# Mutations in a minibinder against a DUF424 family protein

The target was a DUF424 family protein from the TACK group.

Target sequence: MSRDIFYVDIRYSPRYGQFITVYDKDVKERHEVFKDKTYTKIVNKDELIQLFKSSISIILYGKKCIEIGIKERFIHPDAVAKQYGVEVAIYIDTRRS

Starting binder: MIKEIAVEGNIKLYKVNEDDDEEAREELAEELESKGLNVRPFMDSDGDLYLMVSREKPIDPFNEEDFDKIMKFFKKAKEEEEKEEQ

The two are predicted to dock like this:
């Protein structure tokens, strides 16, 4: 049973498609920089994976969402950086689906 | 060898080849950051690793204008590859 939740900010471009930024629960709720960032919904793991599959731009903040991204083959394990002390990873769909 | 594949204005794009190790990528990122540049890695839909480098502000792929610049780089790279095959 997955009890993890993720905050997701979703933006849609008529030209390109769906853009998402994802925050781990603790990042969104506790981090001084990210706590004030907007979001559009809160999702569980299964919903997050579906969002990955429908998005052309994915930004992940936090170890848990990044681990999911690596397992689902959206995130290269060598492409995890840090910003404001938080792990960040980025996926871009260059095919323009 | 980490190779610069595109330059347009204040933005540069580098492709990290599979032969390059994590240490080489980190050293390049540290060198660029010491010059005041913003470096952000990403993976594309083919599983390839890239570095986005910018001078004034970090590239934000959640921003459509920045995303458009990245897509233009890939479109141009595709066109150059097609010319070389002819």
């Amino acid at each position: 049973m997955s009890r993890d939740i993720f905050y997701v900010d979703i933006r849609y471009s008529p030209r390109y498609g769906q853009f998402i930024t994802v925050y781990d629960k603790d990042v969104k709720e506790r981090h001084e920089v990210f706590k004030d960032k907007t979001y559009t919904k809160i999702v569980n793991k299964d919903e997050l994976i579906q969002l990955f599959k429908s998005s052309i731009s994915i930004i992940l903040y936090g170890k848990k969402c990044i681990e999911i991204g690596i397992k689902e083959r959206f995130i290269h394990p060598d492409a995890v950086a840090k910003q404001y002390g938080v792990e960040v990873a980025i996926y871009i769909d260059t095919r323009r689906s | 060898m980490i190779k610069e594949i595109a330059v347009e204005g204040n933005i540069k794009l580098y492709k990290v080849n599979e032969d390059d190790d994590e240490e080489a990528r980190e050293e390049l990122a540290e060198e660029l950051e010491s010059k005041g540049l913003n470096v952000r890695p990403f993976m594309d839909s083919d599983g390839d690793l890239y570095l986005m480098v910018s001078r004034e502000k970090p590239i934000d792929p959640f921003n459509e204008e920045d995303f458009d610049k990245i897509m233009k780089f890939f479109k141009k790279a595709k066109e150059e590859e097609e010319k070389e095959e002819q």

All structures and outcomes below were computed, and none was tested experimentally.

## D44T, L49E and P61Y

Binder Asp44 hydrogen-bonded to target Thr94, and Leu49 touched target Ala79. In a binder loop, Pro61 lay against target Ile59, Ile90 and Ile92, its backbone bonded to Ser57. The bottom line was far poorer predicted binding. Thr44 lost the hydrogen bond, Glu49 placed a charge beside nonpolar Ala79, and Tyr61 left the isoleucines for target Arg11. Any of these could have contributed.

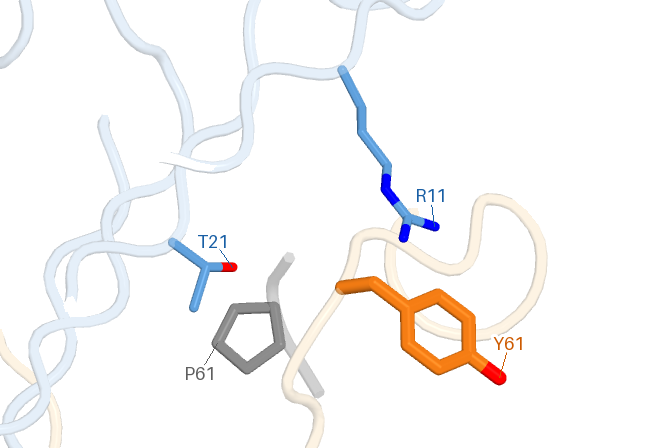
P61Y near target Arg11 and Thr21, with the old binder laid onto the new pose, the old side chain gray, the new one orange and target residues blue. In every panel, a dashed line is a polar contact in that particular model; only those that persist from model to model count as bonds in the text.

## P41Y

Pro41, on the binder's third strand, rested against target Ala79 and Ala81. Predicted binding moved downward with this mutation. Tyr41 kept only Ala79, suggesting that the compact proline fitted these small side chains better.

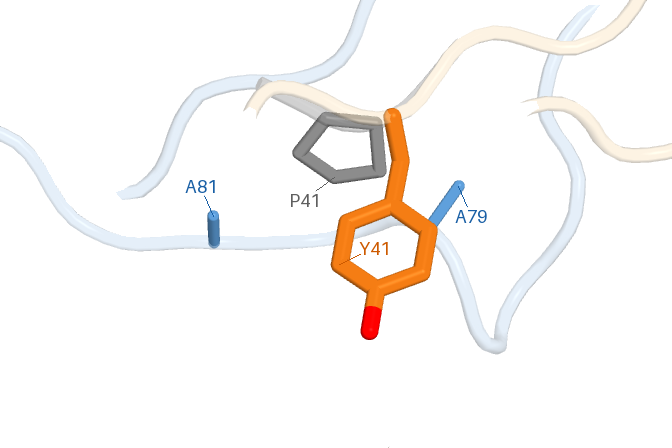
P41Y beside target Ala79 and Ala81.

## F62L

Binder loop residue Phe62 contacted target Asp9, Arg11, Phe19, Ile20 and Thr21. With F62L applied, binding was expected to weaken. Leu62 kept Phe19 and shifted toward target Ser57 and Ile59, losing a backbone hydrogen bond to Arg11. Leucine probably offered neither the ring's reach nor polar groups to compensate.

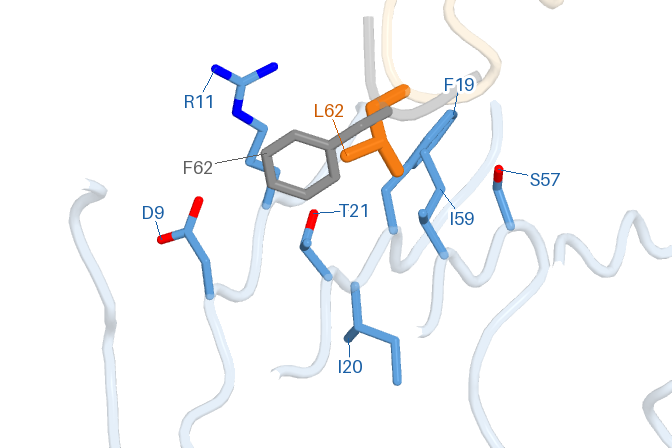
F62L among target Arg11, Phe19, Ile20, Thr21, Ser57 and Ile59.

## F67E

Phe67, in the binder's second helix, sat against target Tyr16, Phe19, Ile56, Ser57 and Ile92. The result was far poorer predicted binding. The mutant could not be placed reliably on the target, plausibly because burying a carboxylate in this largely hydrophobic patch is costly.

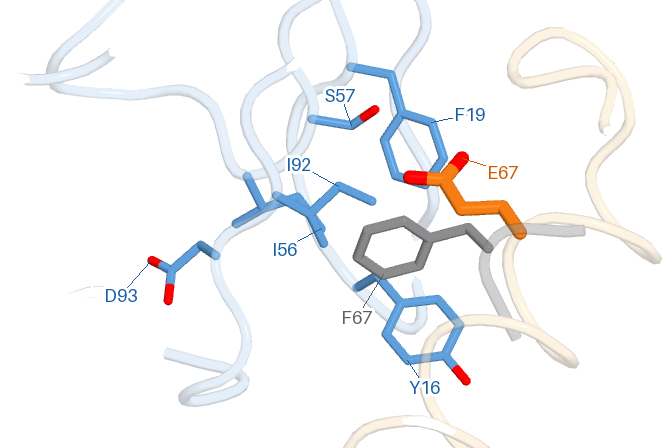
F67E laid onto the earlier design's pose, near target Tyr16, Phe19, Ile56 and Ile92.

## D20V, M43T, F62Q and F67M

Binder Met43 touched target Phe74, Ile75 and His76 and paired its backbone with Ile90 and Ile92. Binder Phe62 and Phe67 flanked target Phe19, while Asp20 had no stable contact. Predicted binding rose, and this mutant became the parent sequence.

Thr43 kept methionine's contacts and added a hydrogen bond to the target His76 backbone. Gln62 bonded to target Ser57 and the Ile20 and Ser57 backbones, Met67 retained target Tyr16, Phe19 and Ile92, and Val20 made no steady contact. Satisfying the target's backbone polar groups may have helped, although no mutation was isolated.

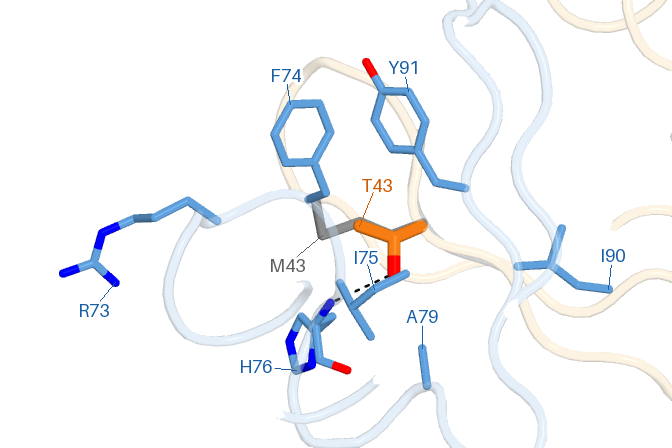
M43T beside target Phe74, Ile75, His76 and Ile90.

## D44Q

Asp44, on the binder's third strand, touched and hydrogen-bonded to target Thr94. With D44Q applied, predicted binding was essentially maintained, and the parent sequence was kept. Gln44 preserved both interactions, so a negative charge appeared unnecessary here.

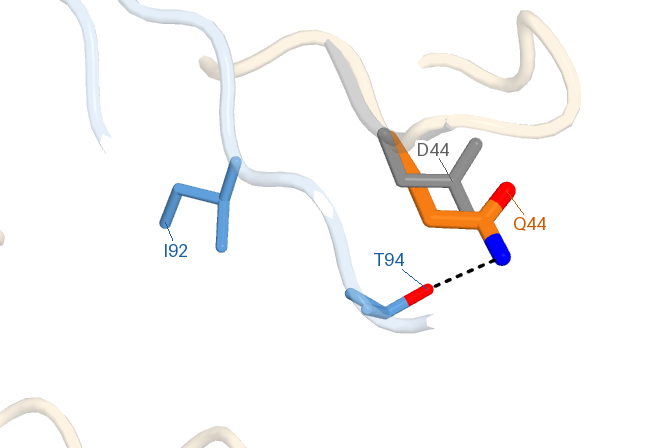
D44Q near target Ile92 and Thr94.

## P41M, Q62H, E64W and M67T

Binder Pro41 touched target Ala79 and Ala81, Gln62 bonded to target Ile20 and Ser57, Glu64 bonded to target Ser13, and Met67 reached target Ile92. The net effect was much poorer predicted binding. Met41 added target Val80, and His62 bonded to target Thr21 and Ser57. However, Trp64 lost the Ser13 bond, Thr67 lost Ile92, and binder Pro61 lost its Ser57 bond. Added bulk may have displaced the loop.

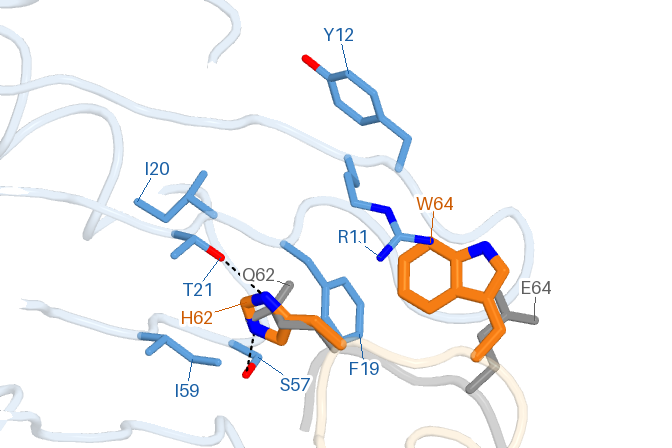
Q62H and E64W among target Arg11, Tyr12, Phe19, Thr21 and Ser57.

## F42Y, E64N, M71Y and F74W

Binder Phe42 lay on target Ile90 and Ile92, and Glu64 bonded to target Ser13. Binder Met71 and Phe74 both touched target Thr94, with Met71 also reaching Tyr16 and Ser97. Computed binding fell sharply. Tyr42 and Asn64 kept similar contacts, while Tyr71 and Trp74 gained hydrogen bonds to the target Asp93 backbone and Thr94, respectively. Binder Asp44 lost its Thr94 bond, possibly through crowding by the larger rings.

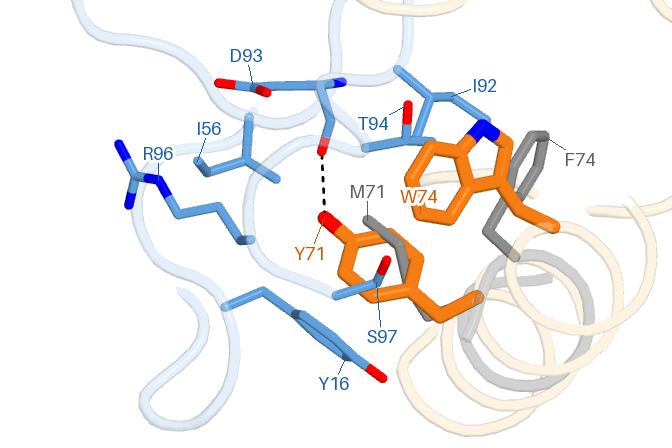
M71Y and F74W near target Tyr16, Asp93, Thr94 and Ser97.

## T43M, M67F, I70L and F74M

Binder Thr43 bonded to the target His76 backbone, Met67 and Ile70 touched target Ile92, and binder Phe74 touched target Thr94. With these mutations applied, binding was predicted to be reduced. Met43 could not supply the hydroxyl bond, and Leu70 only grazed Ile92. These losses may have outweighed Phe67 regaining target Ile56 and Ser57. Met74 still touched Thr94.

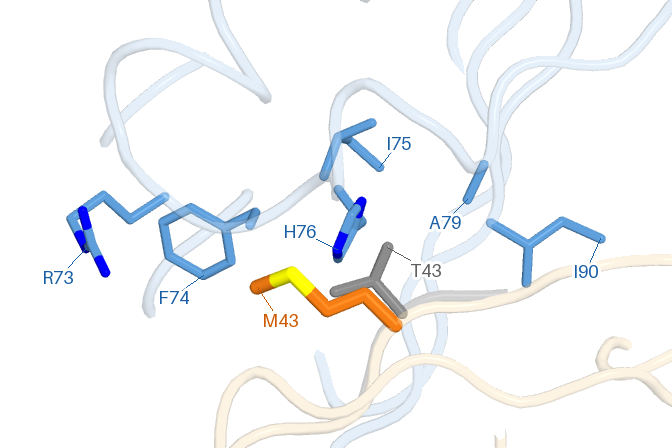
T43M beside target Phe74, Ile75, His76 and Ile90.

## E22K, R25I and L49V

In the binder's first helix, Glu22 sat near the like-charged target Asp78, which Arg25 by now only brushed. Binder Leu49 touched target His76, Asp78 and Ala79. The outcome was improved predicted binding, making this mutant the parent sequence. Lys22 lay against Asp78, Ile25 remained marginal, and Val49 kept His76 and Ala79. Relief of charge repulsion was a plausible cause, but was not tested alone.

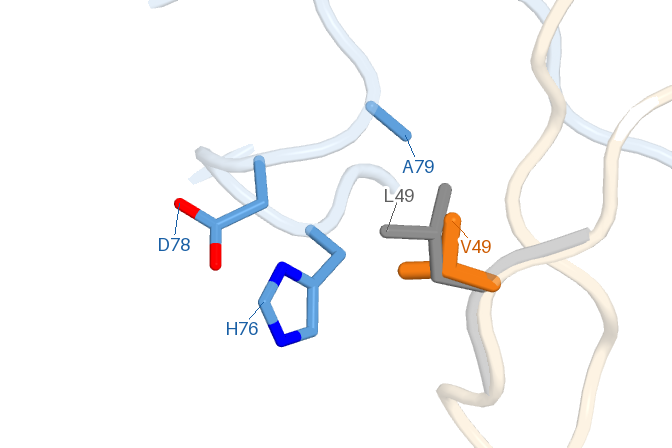
L49V beside target His76, Asp78 and Ala79.

## F42T, Q62W and E64M

Binder Phe42 covered target Ile90 and Ile92, Gln62 bonded to the target Ile20 and Ser57 backbones, and Glu64 bonded to target Ser13. Predicted binding showed no clear shift, and the parent sequence stayed. Thr42 kept both isoleucines, Trp62 spread from target Asp9 to Thr21, and Met64 met target Tyr16 and Phe19. This new packing may have offset lost hydrogen bonds and the withdrawal of binder Pro61 from Ile90 and Ile92.

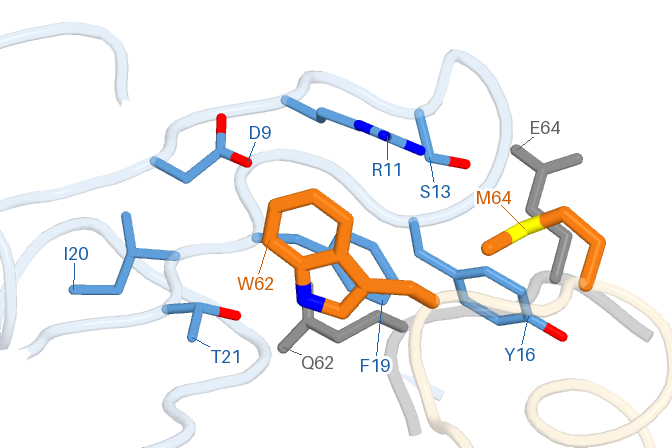
Q62W and E64M among target Asp9, Arg11, Tyr16, Phe19 and Thr21.

## P61A

Binder Pro61 contacted target Ile59, Ile90 and Ile92 and bonded through its backbone to Ser57. With P61A applied, computed binding was about the same, and the mutation was not kept. Ala61 retained Ile92 and the backbone bond, suggesting that the ring was dispensable.

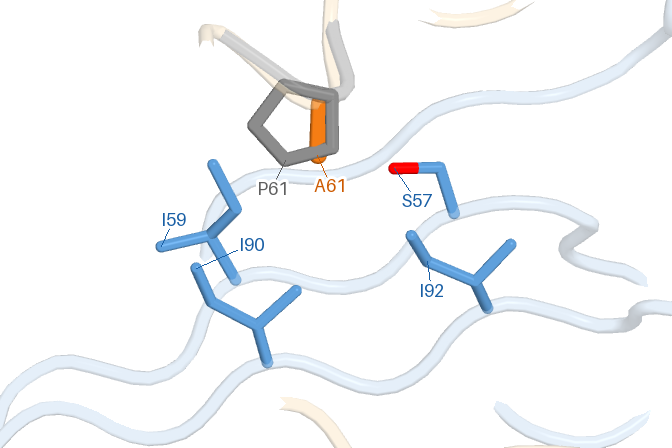
P61A near target Ser57, Ile59, Ile90 and Ile92.

## I11L

Ile11, on the binder's second strand, had no lasting target contact. The result was improved predicted binding, and the mutant became the parent sequence. Leu11 likewise stayed off the interface, although binder Ser45 gained a hydrogen bond to target Arg95. Any effect was presumably indirect, and the contacts did not establish its cause.

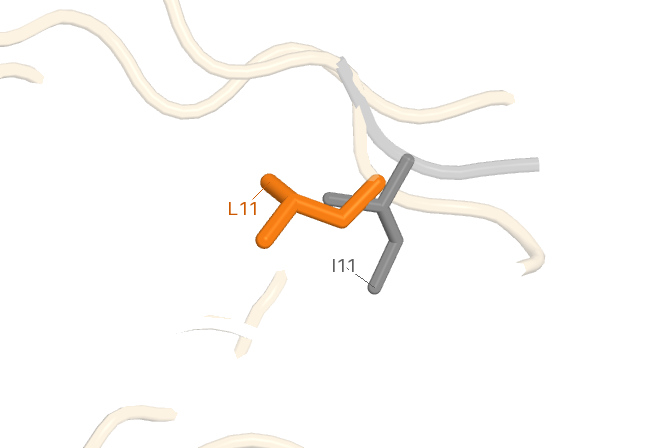
I11L, with no target residue close enough to be drawn.

## D21M, R40E, V49A and M67I

Binder Asp21 grazed target Asp78, Arg40 touched target Ile90, Val49 touched target His76 and Ala79, and Met67 lay against target Tyr16, Phe19 and Ile92. Predicted binding dropped steeply. Ile67 kept those partners, but Met21 had none, Glu40 scarcely reached Ile90, and Ala49 lost Ala79. Binder Asp44 and Ser45 also lost hydrogen bonds to target Asp93, Thr94 and Arg95, suggesting a loosening along the strand.

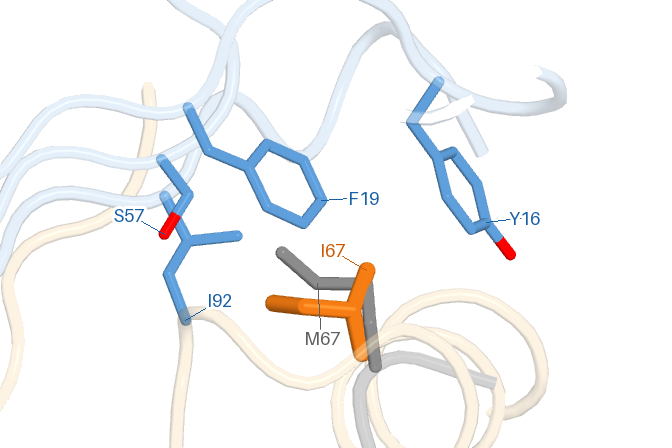
M67I among target Tyr16, Phe19, Ser57 and Ile92.

## F42V

Phe42, on the binder's third strand, covered target Ile90 and Ile92. With F42V applied, binding was expected to be reduced. Val42 touched both, but binder Ser45 lost its bond to target Arg95. Valine may have filled the space less well, although the similarly small threonine had been tolerated alongside other mutations.

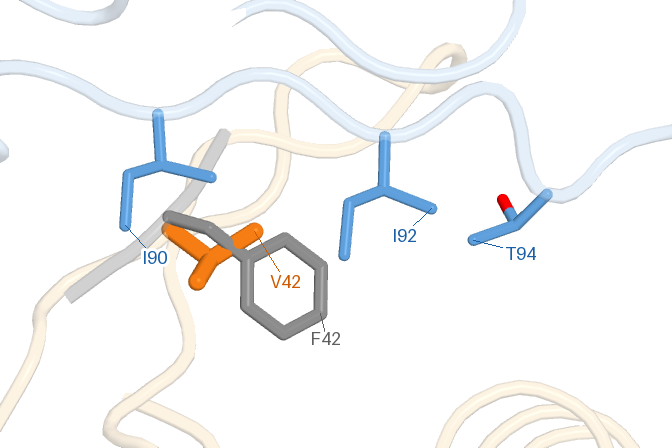
F42V near target Ile90, Ile92 and Thr94.

## D19S, K35E and K72E

Binder Asp19, Lys35 and Lys72 all lacked steady target contacts. The bottom line was poorer predicted binding. Their replacements also stayed clear, while binder Ser45 and Glu64 lost bonds to target Arg95 and the Arg15 backbone, respectively. Direct contacts did not explain the decline.

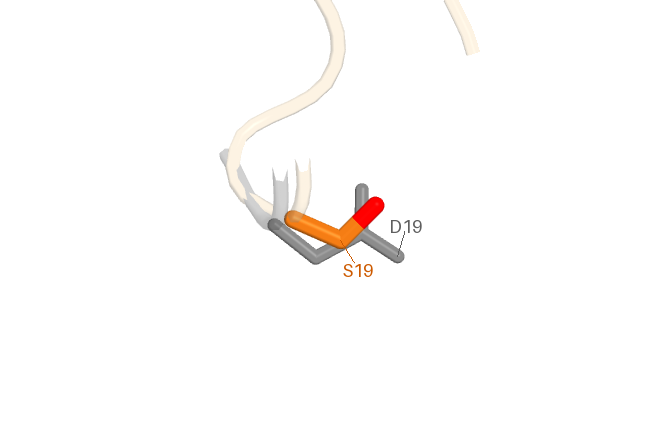
D19S, with no target residue near enough to be shown.

## F42L

Binder Phe42 bridged target Ile90 and Ile92. Predicted binding went sharply downward with leucine there. Leu42 kept only Ile90, whereas valine and threonine had kept both, so side-chain shape probably mattered beyond hydrophobicity.

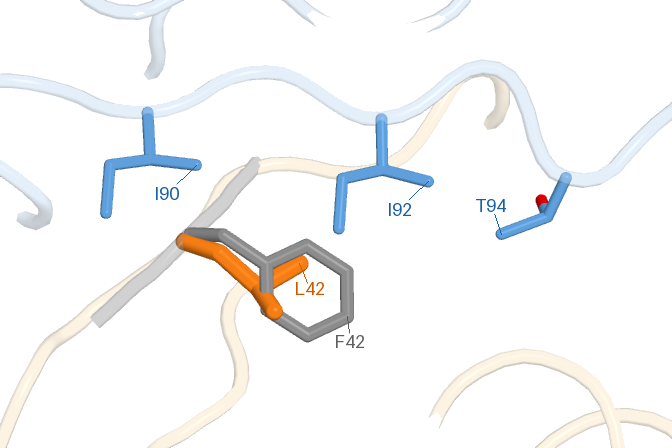
F42L near target Ile90, Ile92 and Thr94.

## F42V, R55E and P58K

Binder Phe42 rested on target Ile90 and Ile92, while loop residues Arg55 and Pro58 had no stable contacts. With these mutations applied, predicted binding was greatly reduced. Val42 kept both isoleucines, Glu55 stayed clear, and Lys58 brushed target Gln83. The drop exceeded that of F42V alone, implicating the loop mutations, perhaps through altered charge or flexibility.

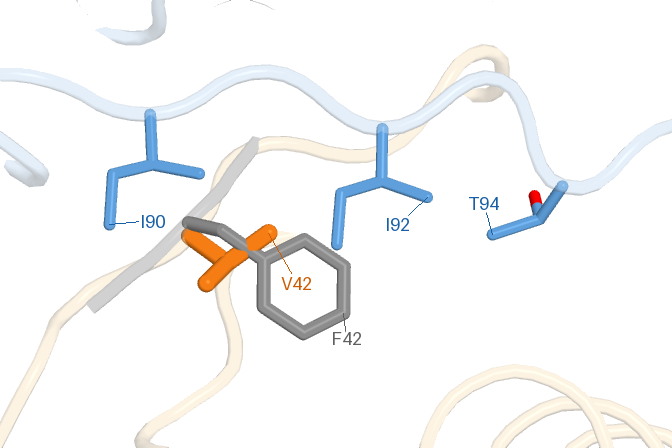
F42V beside target Ile90, Ile92 and Thr94.

## The best design and what the target favors

The best design carried I11L, D20V, E22K, R25I, M43T, L49V, F62Q and F67M. Its interface was modelled with confidence, and its predicted binding was far better than the starting binder's.

Final binder: MIKEIAVEGNLKLYKVNEDVDKEAIEELAEELESKGLNVRPFTDSDGDVYLMVSREKPIDPQNEEDMDKIMKFFKKAKEEEEKEEQ

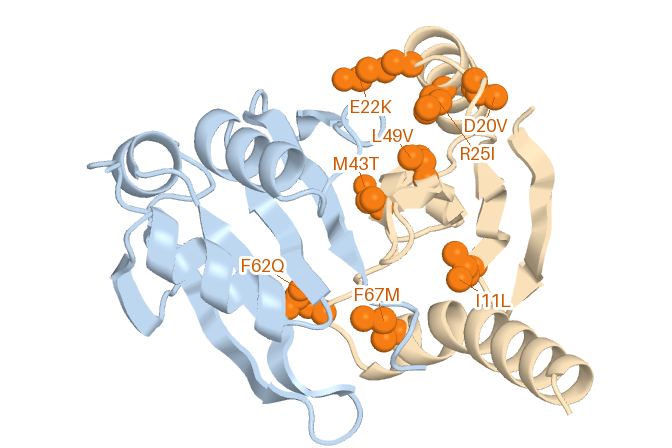
The final complex, with the target pale blue, the binder pale orange and side chains differing from the start as orange spheres.

The predictions favored a binder strand paired with the target backbone at Ile90 and Ile92. Along it, they preferred compact Pro41 against target Ala79 and Ala81, and Phe42 across the isoleucines. The best design also used Thr43 to bond to the target His76 backbone, and polar residues at 44 and 45 to engage target Asp93 to Arg95.

Target Tyr16, Phe19 and Ile92 favored a hydrophobic binder residue at 67, such as methionine, supported by Ile70 and Met71. Binder position 61 accepted proline or alanine, while 62 suited hydrogen-bonding glutamine or, with accompanying mutations, tryptophan. Charges were complementary, with binder Lys22 near target Asp78 and binder Asp68 paired with target Arg15, although neither was tested alone.

The predictions argued against glutamate at binder position 67, tyrosine at 41, leucine or valine at 42, and leucine at 62. Larger rings at 71 and 74 were suspect, though tested only in combination, and even mutations away from the interface could lower predicted binding.